Engineer: The target is a ricin B lectin domain-containing protein from Orbiliaceae, possibly just one domain of it: MSLGNGKYFILYETNGDVRQVSRGRVEDLSLGPKSIFVLHQGQKANSWTLENKSNGSVSLESALAPSGVYRDNTGPFAFPLPNLAVSLGWKLEKVNGSDNQQYIITTKDGSLAWTVSDKSGFNGDYVLLQPKDGSSKQVFTFVKDLNDYYENYFVSEASRNPEREGDRVPQSQFGYRRKGRGQRYCD

The starting design is a 65-residue minibinder: RSFEEELEEMYRLALEMAKNPGVSEAKKRYVRRSLRYELEKHRGRPFSGRMEELIAEIVEYLEQQ

Backbone model:
């Protein structure tokens, strides 16, 4: 059975360790494609929005940026400007015999797969596109996210990137709920 | 492609998205913020006349928001 529409964490498991797969925790605000990483151990990220498409592919979107293939074919990227992608969306191939929701994430033609690389950066290990090779570096676990941090993510990112005349507005927004600092963020 | 040509493509697509009524307000806010960041990042860089015209259009648009 395929994954249903919804929000998921994408996880990479190795030797009992579990790390999240996401856009970088530190990104500039440029409009260019955003790399995907296996984050450092213990780091948390927002979930991905998964939507099934009628052609059997899925979209995977992070912070309103759909993911896909860039013209250099080097890796999956999230695209703030979707029209920069040469292809958006993926195919999910379930790993046989898996008790977890484990998948290989491929381009729509199946020729390349999300692959954890040995290249490390500030945010973690880069995810690249490589031919399918059957290795564990191409296997990812999807876990349903039952929480919704979507709006808070955007408010927090805006607050961290001050403009010259920074909108240092106190983030006590006008909603009716008062929860801890992690609930509604105008910040 | 040159660096300027790549930026021009990105800026045109971003402006189109920001003006598109079919795009969510959350996405438009993100794109406008990114455009302001881009303009500040490249302040003073010599661009072609065509790129300077596009930048002026973006500045005018952002000032009306």
């Amino acid at each position: 059975m395929s994954l249903g529409n919804g929000k998921y964490f994408i996880l990479y498991e190795t030797n009992g360790d579990v790390r999240q797969v996401s856009r970088g925790r530190v990104e500039d605000l440029s409009l260019g494609p955003k790399s995907i990483f296996v984050l450092h151990q213990g780091q948390k990220a927002n979930s991905w929005t998964l939507e099934n498409k009628s052609n059997g592919s899925v979209s995977l979107e992070s912070a309103l940026a759909p993911s896909g293939v860039y013209r250099d074919n080097t890796g999956p990227f999230a695209f703030p400007l979707p029209n920069l992608a040469v292809s958006l969306g993926w195919k999910l191939e379930k790993v046989n015999g898996s008790d977890n929701q484990q998948y290989i994430i491929t381009t729509k033609d199946g020729s390349l797969a999300w692959t954890v690389s040995d290249k490390s950066g500030f945010n973690g290990d880069y995810v690249l596109l490589q031919p399918k090779d059957g290795s564990s570096k191409q296997v990812f676990t999807f876990v349903k996210d039952l929480n919704d941090y979507y709006e808070n993510y955007f408010v927090s990112e805006a607050s961290r990137n001050p403009e010259r005349e920074g909108d240092r507005v106190p983030q006590s927004q006008f909603g009716y709920r008062r929860k801890g600092r992690g609930q509604r963020y105008c910040d | 492609r040159s660096f300027e040509e790549e930026l021009e493509e990105m800026y045109r697509l971003a402006l189109e998205m920001a003006k598109n009524p079919g795009v969510s307000e959350a996405k438009k806010r993100y794109v406008r913020r990114s455009l302001r960041y881009e303009l500040e990042k490249h302040r003073g860089r010599p661009f072609s006349g065509r790129m300077e015209e596009l930048i002026a259009e973006i500045v005018e648009y952002l000032e009306q928001q």

What does the site look like?

Analyst: It is mostly loops, with a short helical stretch. The target offers greasy side chains at L29, L31, P80, L81, P82 and L84, with charged R23, E61 and R71 nearby. The binder lays its first two helices across them. All structures and outcomes here are a structural model's predictions, plausible but never measured.

Engineer: Start with Y37->F. The binder's Y37, on helix 2, lies against the target's D28, L29 and S30.

Analyst: Predicted binding is reduced. F37 keeps only L29, and the binder's M10 loses the target's L31. The hydroxyl probably suits this partly polar loop.

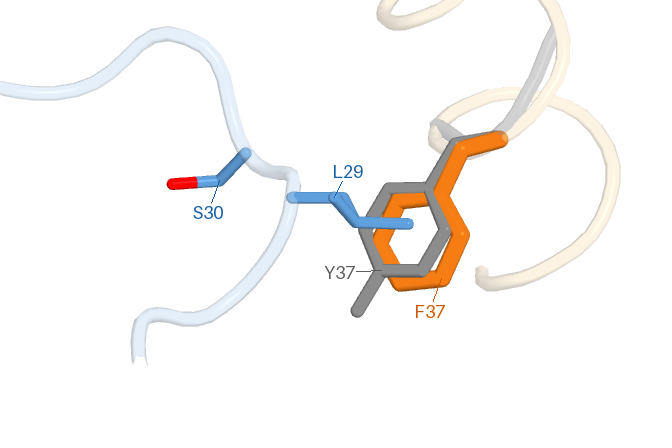
Y37->F beside the target's L29 and S30, with the old side chain gray, the new one orange and target residues blue. Only one of the repeated predictions is pictured each time, with dashes for its possible hydrogen bonds; the discussion ignores those that don't recur across predictions.

Engineer: What about R1->E + E6->K? The binder's R1 sits near the target's like-charged R71, while E6, on helix 1, forms a salt bridge with it.

Analyst: The calculation disfavors this mutant and cannot place it reliably. Lysine may repel R71, but the two swaps aren't separated.

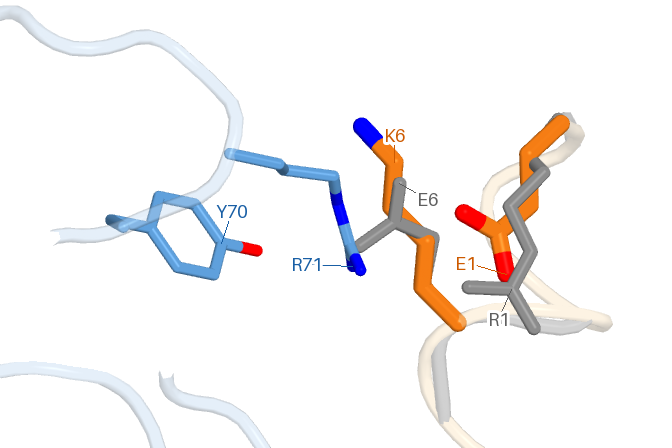
R1->E + E6->K near the target's Y70 and R71.

Engineer: And A14->T + R36->N? A14, on helix 1, touches the target's L81, and R36, on helix 2, has no lasting partner.

Analyst: The pair is predicted to be strongly deleterious, with no dependable binding geometry. Threonine may crowd L81, though both new residues are also poorer helix formers.

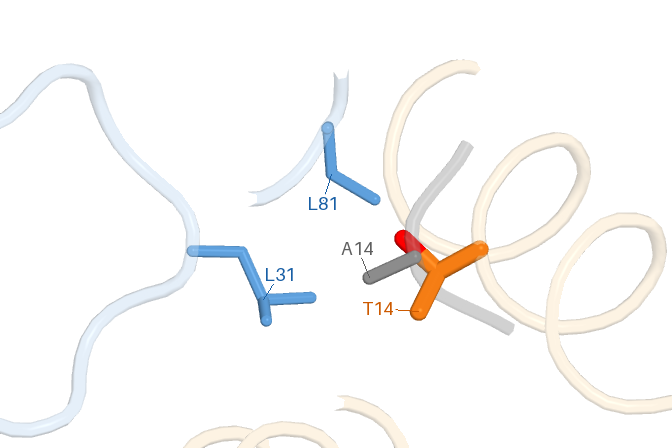
A14->T with the target's L31 and L81.

Engineer: Take L13->E + E40->Q. L13, on helix 1, rests against the target's N83 and L84, while E40 makes no regular contact.

Analyst: These swaps are predicted to diminish binding, and the placement becomes uncertain. A charge against greasy L84 is a plausible cause, although Q40 could contribute.

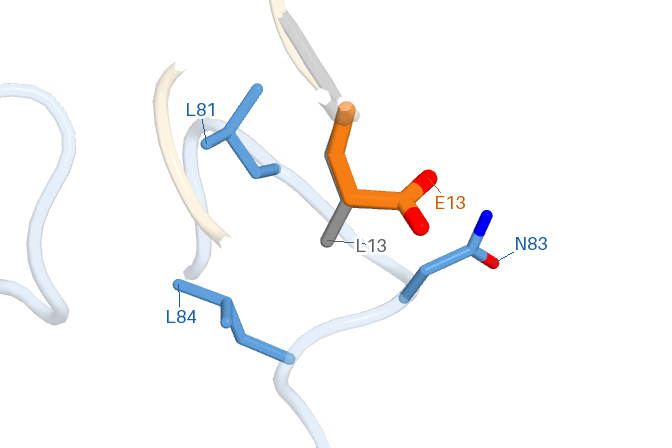
L13->E with the target's L81, N83 and L84.

Engineer: How does K27->R fare? K27, on helix 2, hydrogen-bonds to the target's backbone at L64 and P80.

Analyst: Predicted binding is greatly improved, making this the best design so far. R27 forms a salt bridge with the target's E61 and leans on L64. The binder shifts, its Y11 and A14 meet the target's L31, and its Y30 hydrogen-bonds to the target's R23. Arginine's longer reach and broad charged tip probably suit this spot.

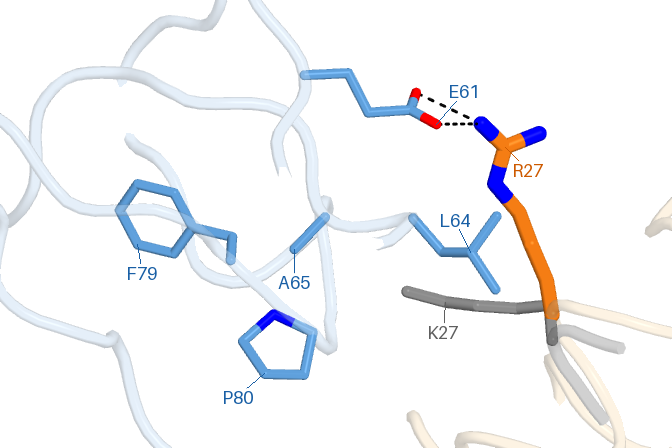
K27->R among the target's E61, L64, A65, F79 and P80.

Engineer: With R27 in place, consider E6->D + E9->Y. E6 pairs with the target's R71, and E9, on helix 1, touches its L84.

Analyst: This mutant is predicted to destabilize the complex. The binder moves, and although Y9 still meets L84, D6 only grazes R71. Aspartate may be too short to keep the bridge.

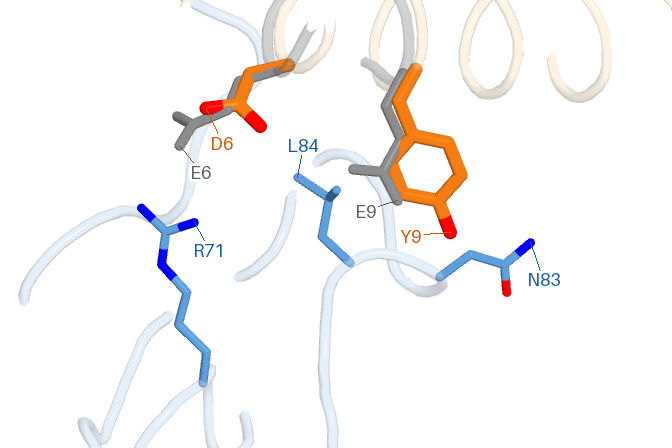
E6->D + E9->Y near the target's R71, N83 and L84.

Engineer: What about E6->F alone, at that same bridge to the target's R71?

Analyst: Predicted binding is sharply reduced. F6 finds no lasting partner, and the binder shifts, its Y11 leaving the target's L31. The bridge seems to be given up with nothing in return.

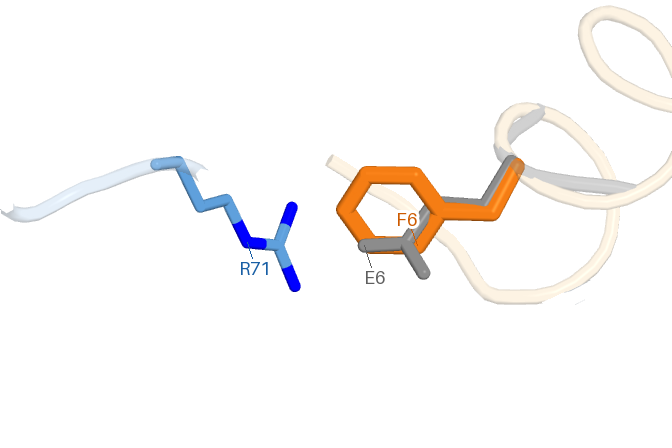
E6->F beside the target's R71.

Engineer: And Y37->L? The tyrosine now lies against the target's L29 and S30.

Analyst: The calculation strongly disfavors it and yields no trustworthy arrangement. Together with the phenylalanine result, that suggests both ring and hydroxyl matter.

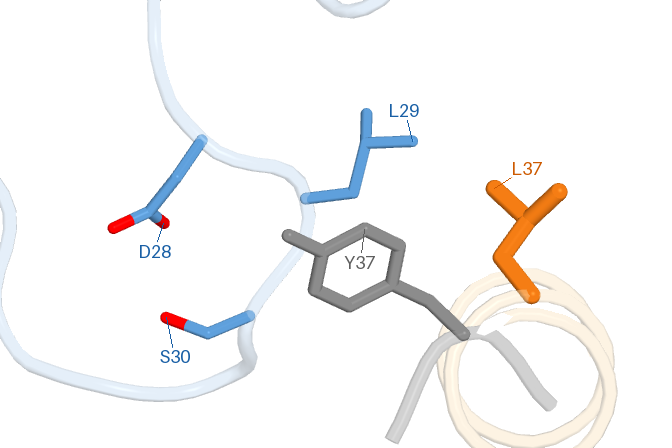
Y37->L with the target's D28, L29 and S30.

Engineer: Consider L13->V + E38->R. L13 touches the target's N83 and L84. E38, on helix 2, meets its S30 and L31 and hydrogen-bonds to the L31 backbone.

Analyst: The mutant is predicted to be highly deleterious, and its position is unresolved. Arginine cannot accept a backbone hydrogen bond as glutamate can, and valine has less reach than leucine. Either could be responsible.

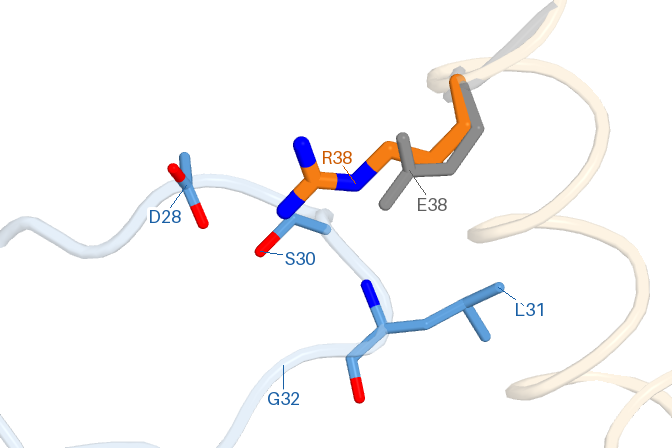
E38->R with the target's D28, S30, L31 and G32.

Engineer: What of A14->I + Y37->D? A14 sits against the target's L31 and L81, and Y37 against its L29 and S30.

Analyst: They are predicted to destabilize the complex severely, leaving no reliable fit. Isoleucine may be too bulky, while aspartate removes the ring and brings negative charge near the target's D28.

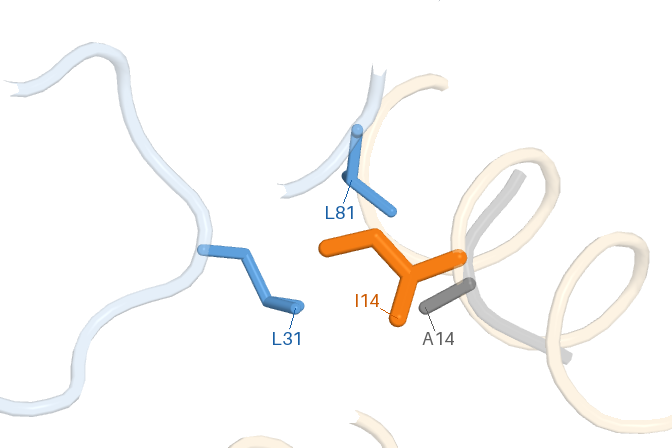
A14->I with the target's L31 and L81.

Engineer: How about M10->I + S34->G? M10, on helix 1, touches the target's L31, L81 and L84. S34, on helix 2, meets its L31 and hydrogen-bonds to the L29 backbone.

Analyst: The pair is predicted to boost binding and becomes the best design so far. I10 keeps L81 and L84, while G34 only brushes L29 and L31. The binder resettles: its V31 gains the target's L81, but its Y11, A14 and E38 no longer nestle against the target's L31. Those contacts don't readily explain the gain, and neither swap can be credited alone.

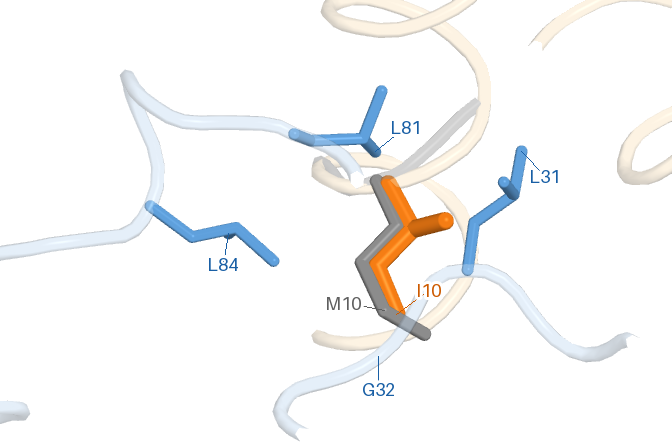
M10->I among the target's L31, G32, L81 and L84.

Engineer: From that design, take R33->Y + Q65->D. R33, on helix 2, touches the target's L29, and the terminal Q65 has no regular partner.

Analyst: Predicted binding is much reduced. The binder shifts and Y33 meets the target's V169 instead, while D65 stays unengaged. The ring may draw the helix out of position, but that swap isn't isolated.

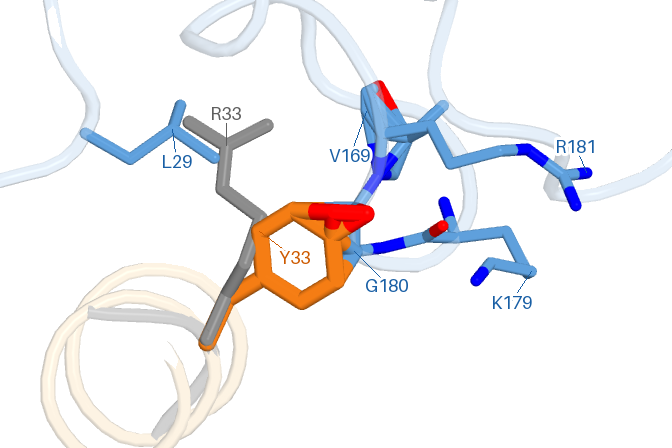
R33->Y with the target's L29, V169, K179, G180 and R181.

Engineer: What does R27->K do here? R27 bridges to the target's E61 and hydrogen-bonds to its L64 backbone.

Analyst: Predicted binding is about unchanged, and R27 stays. Lysine returns to the L64 and P80 backbone, the binder moves, and its L35 loses the target's L31. Arginine's advantage apparently depends on context, mattering less once I10 and G34 are present.

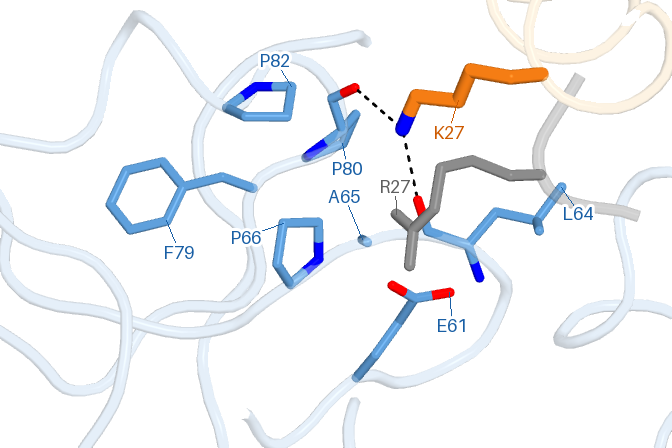
R27->K among the target's E61, L64, A65, P66, F79, P80 and P82.

Engineer: And A14->W, where the alanine touches the target's L81?

Analyst: It is predicted to diminish binding drastically, and no convincing complex emerges. There is probably no room for tryptophan, which fits the threonine and isoleucine mutants too.

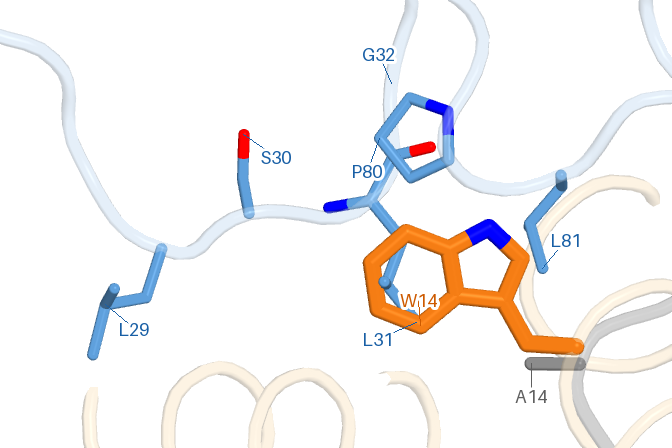
A14->W near the target's L29, S30, L31, G32, P80 and L81.

Engineer: What about K28->Y? K28, on helix 2, makes no lasting contact with the target.

Analyst: The calculation heavily disfavors it. Y28 finds no partner either, yet the binder shifts and its L35 leaves the target's L31. The contacts don't explain so large an effect.

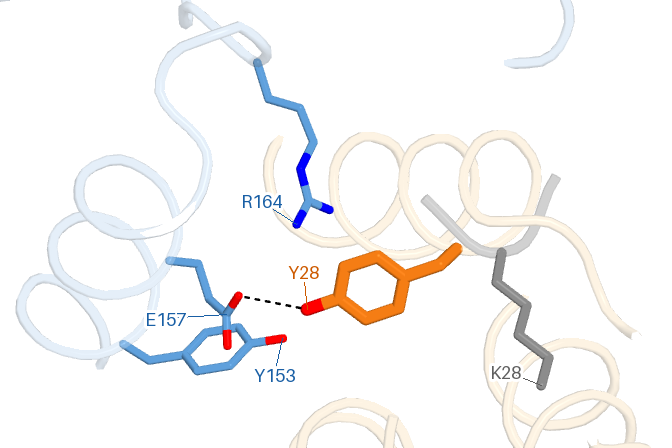
K28->Y with the target's Y153, E157 and R164.

Engineer: Take R1->M + E6->Y. R1 is still near the target's like-charged R71, and E6 still bridges to it.

Analyst: This mutant is predicted to be beneficial, and both swaps are kept. M1 only grazes R71, and Y6 lightly touches the target's G32, P33 and Y70. The binder shifts so that its I10 gains the target's L31, and its E9 now bridges to R71. Relieved repulsion and a replacement bridge may explain the contrast with E6->F, though the background differs and neither swap is isolated.

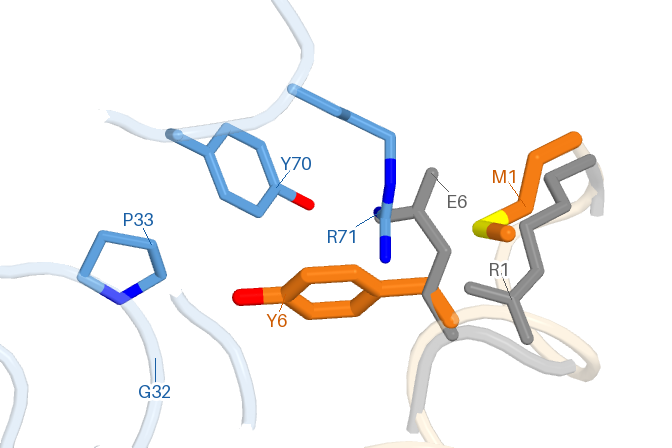
R1->M + E6->Y near the target's G32, P33, Y70 and R71.

Engineer: Which design comes out best overall?

Analyst: That last one, carrying R1->M + E6->Y + M10->I + K27->R + S34->G. Its predicted binding is greatly improved over the start, and its interface is modelled with confidence.

Its sequence is: MSFEEYLEEIYRLALEMAKNPGVSEARKRYVRRGLRYELEKHRGRPFSGRMEELIAEIVEYLEQQ

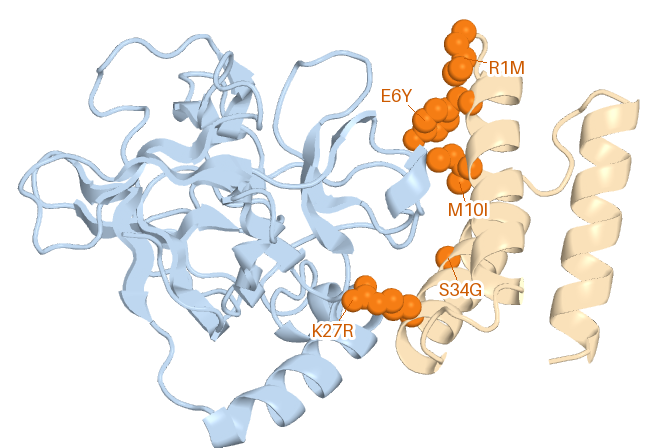
The final complex, with the target pale blue, the binder pale orange and side chains that differ from the start as orange spheres.

Engineer: So what does this target want from a binder?

Analyst: The predictions favor a greasy center. The binder's I10, L13, A14, M17, V31 and L35 cover the target's L31 and its L81 to L84 stretch, with position 14 kept small. Binder position 37 favors tyrosine against the target's D28 to S30, with E38 bonding to the backbone of the target's L31 and glycine accommodated at 34.

Around that center, the predictions favor a long basic residue at binder position 27 near the target's E61 and L64, and an acid, at 6 or 9, paired with the target's R71. The binder's Y30 bonds to the target's R23, and its R33 rests against the target's P162 and E163.

They argue against bulk at binder position 14, replacing Y37, tyrosine at 28, and losing the bridge to the target's R71 without a substitute. More tentatively, since these swaps came in pairs, they disfavor a charged or shorter residue at 13, tyrosine at 33 and a positive charge at 38.